The target is a lipocalin-like domain-containing protein from Dysgonomonas, and the sequence here may be one domain of it.

Target sequence: MNTKDLLLIATIVFTMILGCTPKNNTQEAKVNGWYFVDFKAPDSIGEIIVSIKDFDSLKFESWKVTNIDGVDSVYVINGKVKPSKMKVYGDATRKSIGKFIVFLYNGQKICMPMLNDRIDKGNFAISSQALSSNKDKMLEMYESLKEEID

The binder is a small three-helix protein of 93 residues.

Starting design: SLQEMFKTIAELINEVQKLLKKIRKKMRELGLTKYSKSVSSIIKRVNKITDKLMDLDDMSKDEKEEFFSEAIDLLKEALEEVEDIYEKVEAEA

Predicted complex (target, then binder):
């Protein structure tokens, strides 16, 4: 048995298990960003509104929230779309009044806020009940998104 | 139907959030902190419902019906609580 036989077998097996590679490439269609919600779609994700490339700024912030049992810290990523995308974002938020939009991060739904008003200044917040108390995960997401903008 | 129940959920969330915005604005203007715990509790309960709405594609029809029915009841309670707080905050003005 020689090294070429081992390398050839490993290469063939890797290539022959190809299903994972096409799925990874297909996941590029789910870029980080804000999407319309479409509950008729299999994943409830509609058309993209703005992608991470359309973001102008992000800010990691903490807030104190008063509860019956005391004060908790919650973490939020506040952001703004580029001035050139403020109209696109504003129009999308107007269409979504009384409905939802959803933020996707690495293929995962992070938060799905309801829009009550049109947002003309391009501002948004990323926070969820599941993550807003987890500083490390929120900070990791913030740093990843910030690097992708820069 | 599931569509009618969802429409009701969306309408209730919208009404609760509109009142919460008014309450938080008025509390800020008056320097009121008395209702902060109640407001935060209501926000958390509404947020649990919206978070679970992100998982609808993982639910069966029966699971959706059970969730929607409970969400409607919880949101009606939240709306009553928010309306009561709004009256109290307005009375302090």

Where does it sit? The site joins greasy surface (Phe39, Phe100, Ile110, Met112, Met114) to polar and charged residues (Lys40, Asp43, Lys109, Asn116, Asp117, Gln129). Binder helix 1 lays Phe6 on Phe39 and Phe100, while its Lys21 pairs with Asp117. Helix 2 places Met54 over Lys109 to Met112, and its Asp57 pairs with Lys109. Nothing here was measured in a laboratory: structures and effects on binding alike are computed predictions. Each variant is compared with the reference, the best design so far.

### K44R

Does one positive side chain serve as well as another? In helix 2, binder Lys44 hydrogen-bonds to target Asn67, and the substitution makes it arginine. The variant comes out level with the reference in the prediction, so the reference stays. Arg44 makes only marginal contact near Leu18, Asn67 and Gln129, the pose shifts, and binder Asn47 leaves Gln129. The lost hydrogen bond perhaps counts for little.

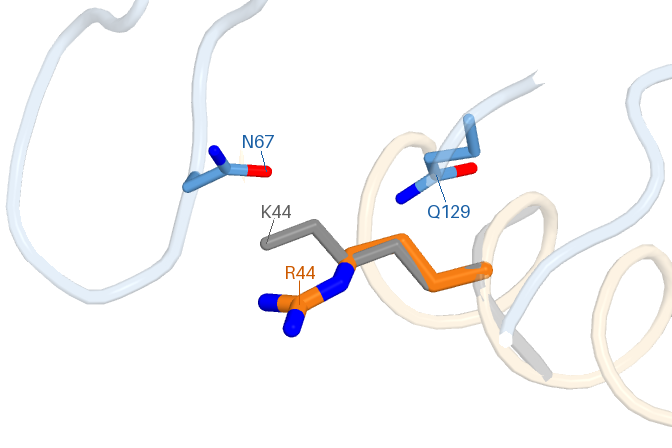
K44R near target Asn67 and Gln129, with the old side chain gray, the new one orange and the target's residues blue. Dashes in these pictures mark polar contacts in a single prediction; some don't hold up in repeat predictions, and the text doesn't count them.

### S36D with M54I

What if a flexible side chain over the strand becomes a branched one? Binder Met54 packs on target Lys109, Ile110, Cys111 and Met112, and its backbone hydrogen-bonds to Lys109. M54I arrives with S36D, at a serine that only grazes Thr66. The pair is predicted to bind better and becomes the reference. Ile54 keeps Lys109, Ile110 and Cys111 but loses Met112 and the backbone bond; Asp36 has no steady contact. Elsewhere, Gln3 gains Lys40, Phe6 gains Pro42 and Ala10 gains Phe39, while Asp57 loses its salt bridge. The helix 1 gains may outweigh the losses, but neither substitution can be credited alone.

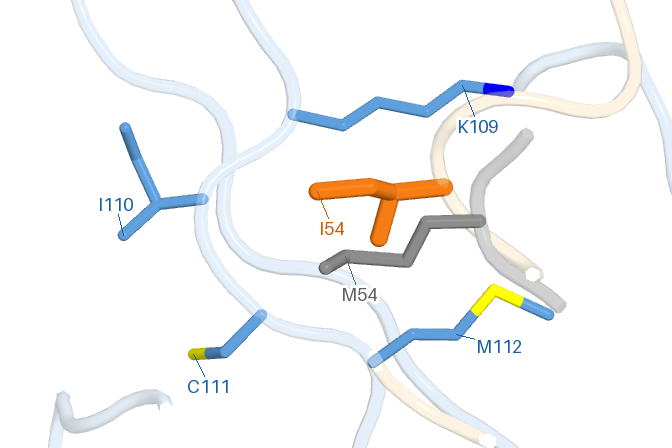
M54I beside target Lys109, Ile110, Cys111 and Met112.

### A10M

Would a larger greasy side chain cover more of a greasy patch? Binder Ala10, in helix 1, packs on target Phe39 and Phe100. With methionine there, the variant falls far behind in the prediction, and the reference is kept. Met10 touches Lys99, Phe100 and Met114, but the pose shifts: Gln3 loses Lys40, and Phe6 loses both Pro42 and Phe100. The likely reason is size, with methionine too bulky for a place that alanine fits.

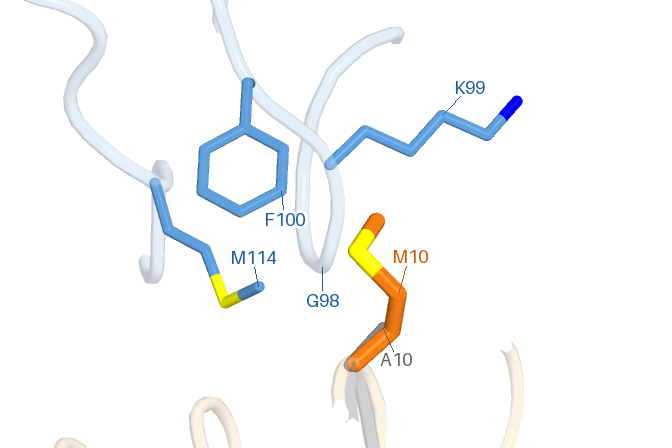
A10M with target Gly98, Lys99, Phe100 and Met114.

### K37S, D51L and I54Y

Can helix 2 take three changes at once? Lys37 has no steady contact. Asp51 packs on target Ser128 and Gln129 and hydrogen-bonds to the backbone of Gln129 and Ala130. Ile54 packs on Lys109, Ile110 and Cys111. The triple variant is predicted to bind far worse, so it is set aside. The model finds no reliable placement, leaving no new contacts to read. Leucine cannot replace aspartate's hydrogen bonds, which may contribute, but the three effects cannot be separated.

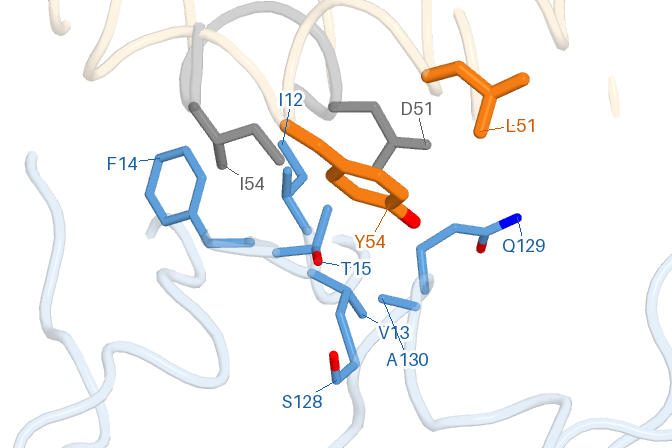
D51L and I54Y, drawn with target residues Ile12 to Thr15 and Ser128 to Ala130.

### L74T

Can a residue that never meets the target matter? Leu74 lies in helix 3 with no steady target contact, and the substitution makes it threonine. This variant comes out ahead in the prediction and is the new reference. Thr74 does not touch the target either, so the contacts offer no explanation.

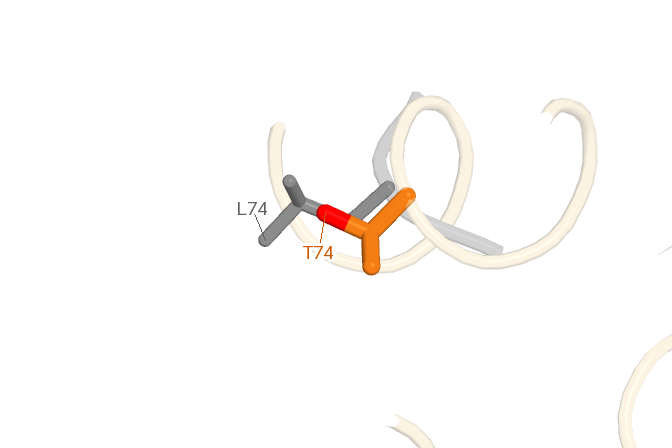
L74T, in a region with no target residue close enough to draw.

### T50Q, K52R and E87A

What does a longer polar side chain do at the edge of a greasy patch? Binder Thr50 only brushes target Phe100 and Met112; Lys52 and Glu87 have no steady contact. Changed together, they leave predicted binding about where it was, and the reference does not move. Gln50 now packs on Pro113 and the pose shifts, while Arg52 and Ala87 still touch nothing steadily. The new contact brings no visible gain.

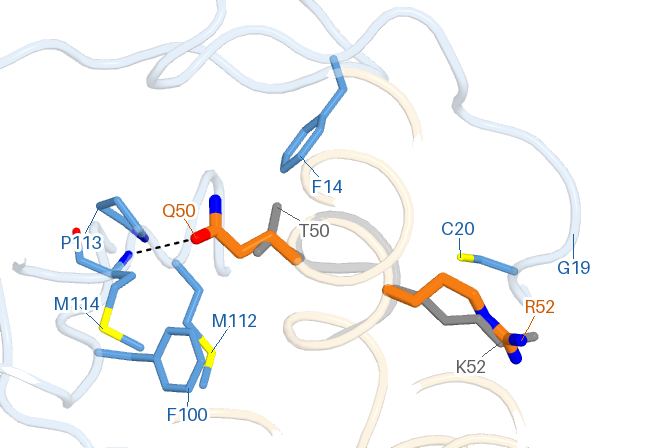
T50Q and K52R, with target Phe100, Met112, Pro113 and Met114 among the residues drawn.

### K7E, N47G and Y86L

Which charge suits the neighborhood of Phe39? Binder Lys7 packs on that target residue, Asn47 packs on Gln129, and Tyr86 in helix 3 has no steady contact. The combined substitutions are predicted to strengthen binding, and the reference now carries all three. Glu7 still packs on Phe39, Gly47 scarcely reaches Gln129, and Leu86 remains without contact. The side chains of Gln3 and Ser40 gain hydrogen bonds to the backbone of Phe39 and Thr66, and Lys37 packs on Thr66. Phe6 loses Met112, Asn14 loses Gly98, and Lys44 loses a backbone bond to Gln129. With Lys40 next to Phe39, a negative charge at 7 may suit better, though no variant isolates it.

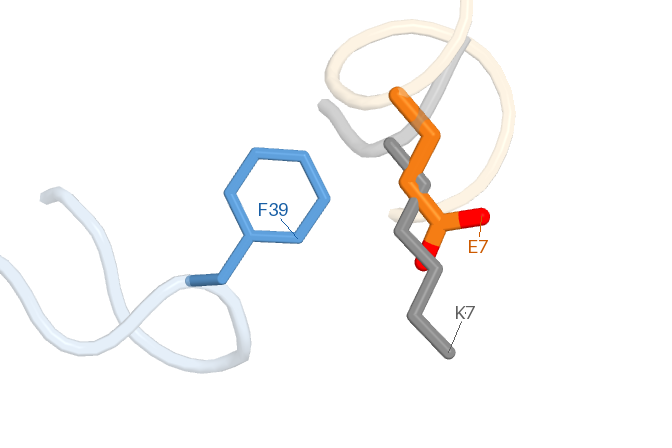
K7E against target Phe39.

### R24Q

Is a positive charge needed at position 24? Arg24, in helix 1, has no steady target contact. Its replacement by glutamine is predicted neither to strengthen nor to weaken binding, and the reference stands. Gln24 packs on target Ile9, and Lys44 regains a hydrogen bond to Asn67. Evidently the charge is dispensable in the model.

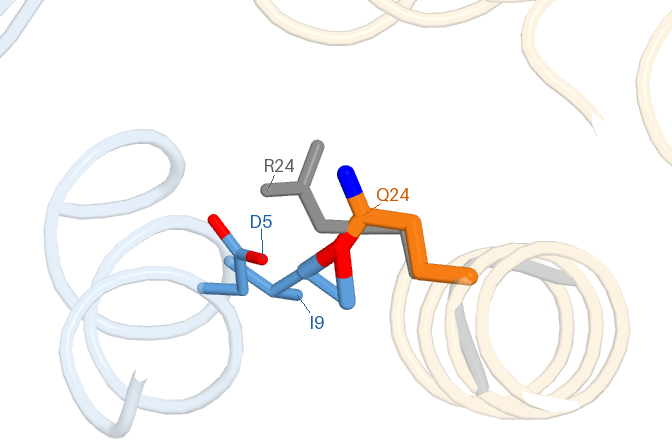
R24Q near target Asp5 and Ile9.

### F6Y

What does a single added hydroxyl do to an aromatic anchor? Binder Phe6 packs on target Phe39, Pro42 and Phe100. As tyrosine, it is predicted to bind worse, and the reference keeps its phenylalanine. Tyr6 holds Phe39 and Phe100 but loses Pro42. The pose shifts, Gln3 loses its hydrogen bond, and Glu7 and Ala10 leave Phe39. Asn14, Lys21 and Ile54 gain contacts that do not compensate. A polar group probably sits poorly in this greasy contact.

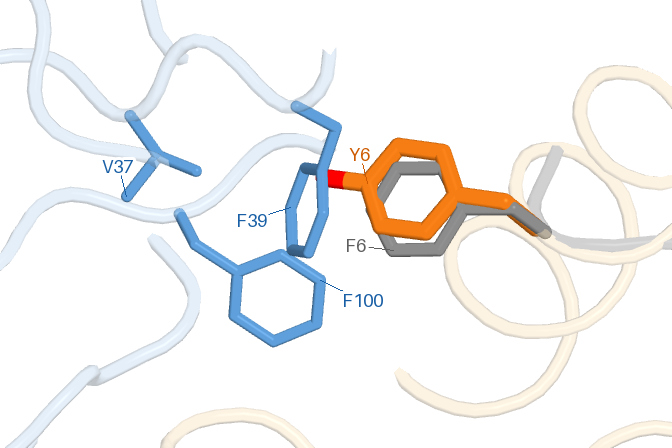
F6Y with target Val37, Phe39 and Phe100.

### K44I

Does position 44 need a charge at all? Lys44 now packs on target Gln129, and isoleucine takes its place. The prediction puts the variant on a par with the reference, which is retained. Ile44 packs on Gln129 too, suggesting that this contact does not depend on charge.

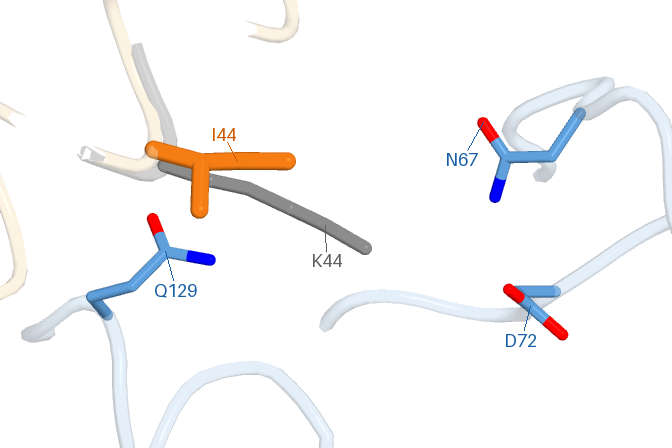
K44I with target Asn67, Asp72 and Gln129.

### Q3R with K18A

How does a positive charge fare beside Lys40? Binder Gln3 packs on that lysine, and its side chain hydrogen-bonds to the backbone of Phe39; Lys18 barely meets Asn116. Together the substitutions are predicted to weaken binding, so neither is adopted. Arg3 still packs on Lys40 but sets like charge near like, a probable cost. Ala18 has no steady contact, and its share is unknown.

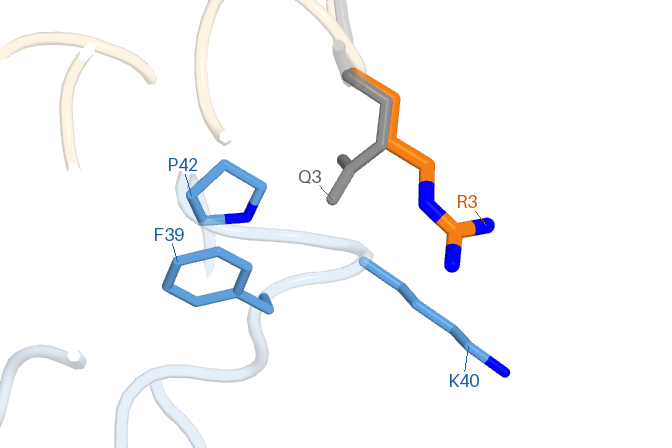
Q3R facing target Phe39, Lys40 and Pro42.

### R24Q with T50Q

Do two glutamines do more together? Arg24 has no steady contact, and Thr50 only skims target Phe100 and Met112. The double variant matches the reference in predicted binding and does not replace it. Gln24 touches nothing steadily, Gln50 lightly meets Met112, Pro113 and Met114, and Asp36 packs on Thr66. These light contacts seem to add little.

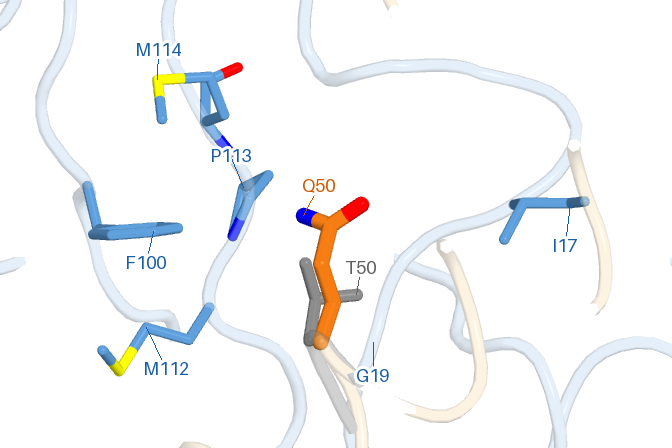
T50Q near target Phe100, Met112, Pro113 and Met114.

### K44T

And if the side chain at 44 is short? Lys44 packs on target Gln129, and threonine replaces it. The variant is again predicted to bind about equally well, and the reference remains. Thr44 also packs on Gln129, so length appears no more critical here than charge.

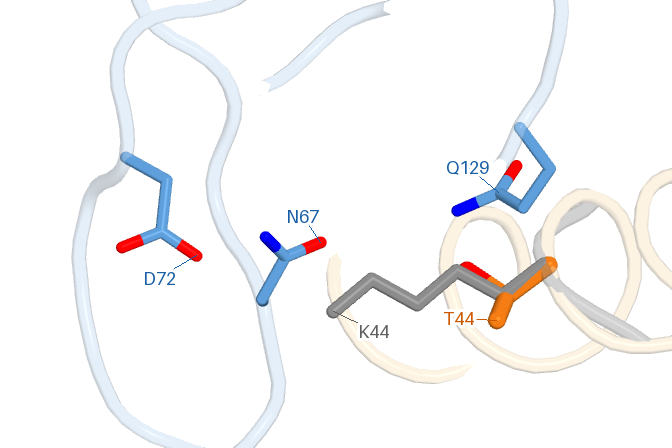
K44T with target Asn67, Asp72 and Gln129.

### I9V

Can losing one carbon away from the target be felt at the interface? Ile9, in helix 1, makes no steady target contact, and the substitution trims it to valine. It comes out behind in the prediction, and isoleucine stays. Val9 touches nothing either, yet Gln3 loses its bond to Phe39, Phe6 loses Pro42 and Glu7 loses Phe39. Ile54 and Leu56 gain contacts. The smaller side chain may support helix 1 less well.

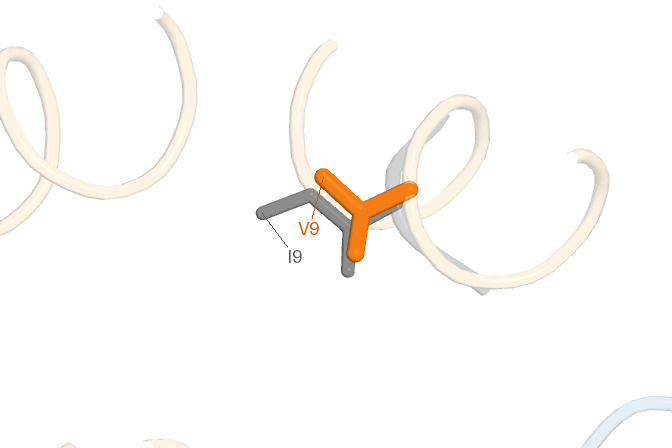
I9V, with no target residue close enough to draw.

### Q3E, S40A and L56F

What if two hydrogen-bonding positions change along with a greasy one? Gln3 bonds to the backbone of target Phe39 and packs on Lys40, Ser40 bonds to the backbone of Thr66, and Leu56 packs on Pro42 and Asp43. The trio is predicted to bind worse, leaving the reference in place. Glu3 has no steady contact, Ala40 only grazes Val65 to Asn67, and Phe56 moves to Phe39. The pose shifts; Phe6 loses Pro42, and Glu7 and Ala10 lose Phe39, while Ile54 gains a backbone bond to Lys109. Alanine cannot make serine's side-chain hydrogen bond, a plausible part of the cost.

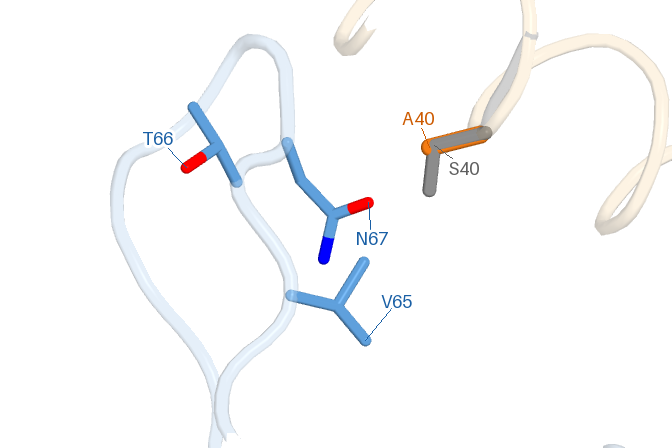
S40A beside target Val65, Thr66 and Asn67.

### Q3V, T50V and I54W

Would more greasy surface help at three places? Gln3 holds Phe39 and Lys40, Thr50 just reaches Phe100 and Met112, and Ile54 packs on target Lys109 and Cys111. The variant is predicted to weaken binding greatly, and the reference is unchanged. No dependable pose emerges, so no new contacts can be described. Valine cannot make glutamine's side-chain hydrogen bond, and tryptophan is much bulkier than isoleucine; either may contribute.

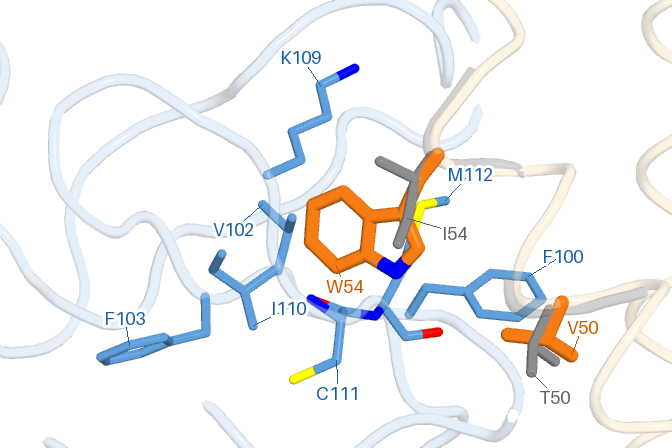
T50V and I54W, with target Phe100 and Lys109 to Met112 among the residues drawn.

### What this target wants

The best design overall is the reference that emerged from K7E, N47G and Y86L, which also carries S36D, M54I and L74T. It is predicted to bind far better than the start.

Final design: SLQEMFETIAELINEVQKLLKKIRKKMRELGLTKYDKSVSSIIKRVGKITDKLIDLDDMSKDEKEEFFSEAIDTLKEALEEVEDILEKVEAEA

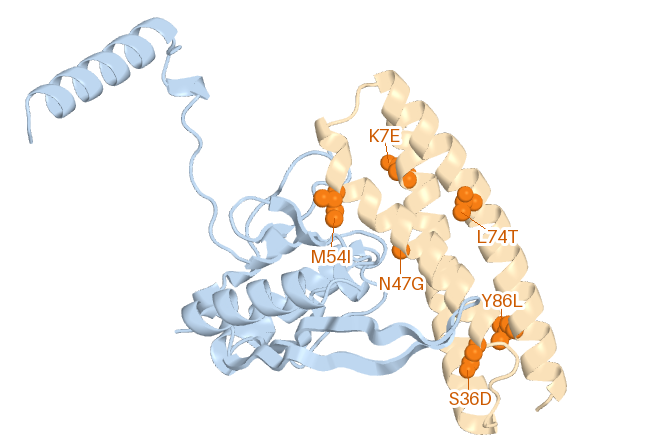
The whole complex, with the target pale blue, the binder pale orange and the changed side chains as orange spheres.

The predictions favor a greasy helix 1 face of exact size. Position 6 wants phenylalanine rather than tyrosine, and position 10 wants small alanine, not methionine. Position 9 favors isoleucine, even without touching the target. At position 3, glutamine outranks every bundle carrying arginine, glutamate or valine, so a neutral polar side chain looks best, though none was tested alone.

In helix 2, isoleucine at 54 sits in the best design, and both bundles with a large aromatic there fail badly. Keeping Asp51 and Ser40, which bond to the target's backbone, is sensible but likewise unproven in isolation. Leu53 on Phe100 and Met112 adds greasy contact. Charges facing their opposites also belong to the modelled interface, though these were never varied: Lys21 with Asp117, Asp57 with Lys109, and Lys64 with Asp43.

Position 44 tolerates arginine, isoleucine and threonine, and glutamine is neutral at 24 and, in combinations, at 50. Such places offer freedom rather than gain. What to avoid is bulk at 10, polarity at 6 and, more tentatively, positive charge beside Lys40.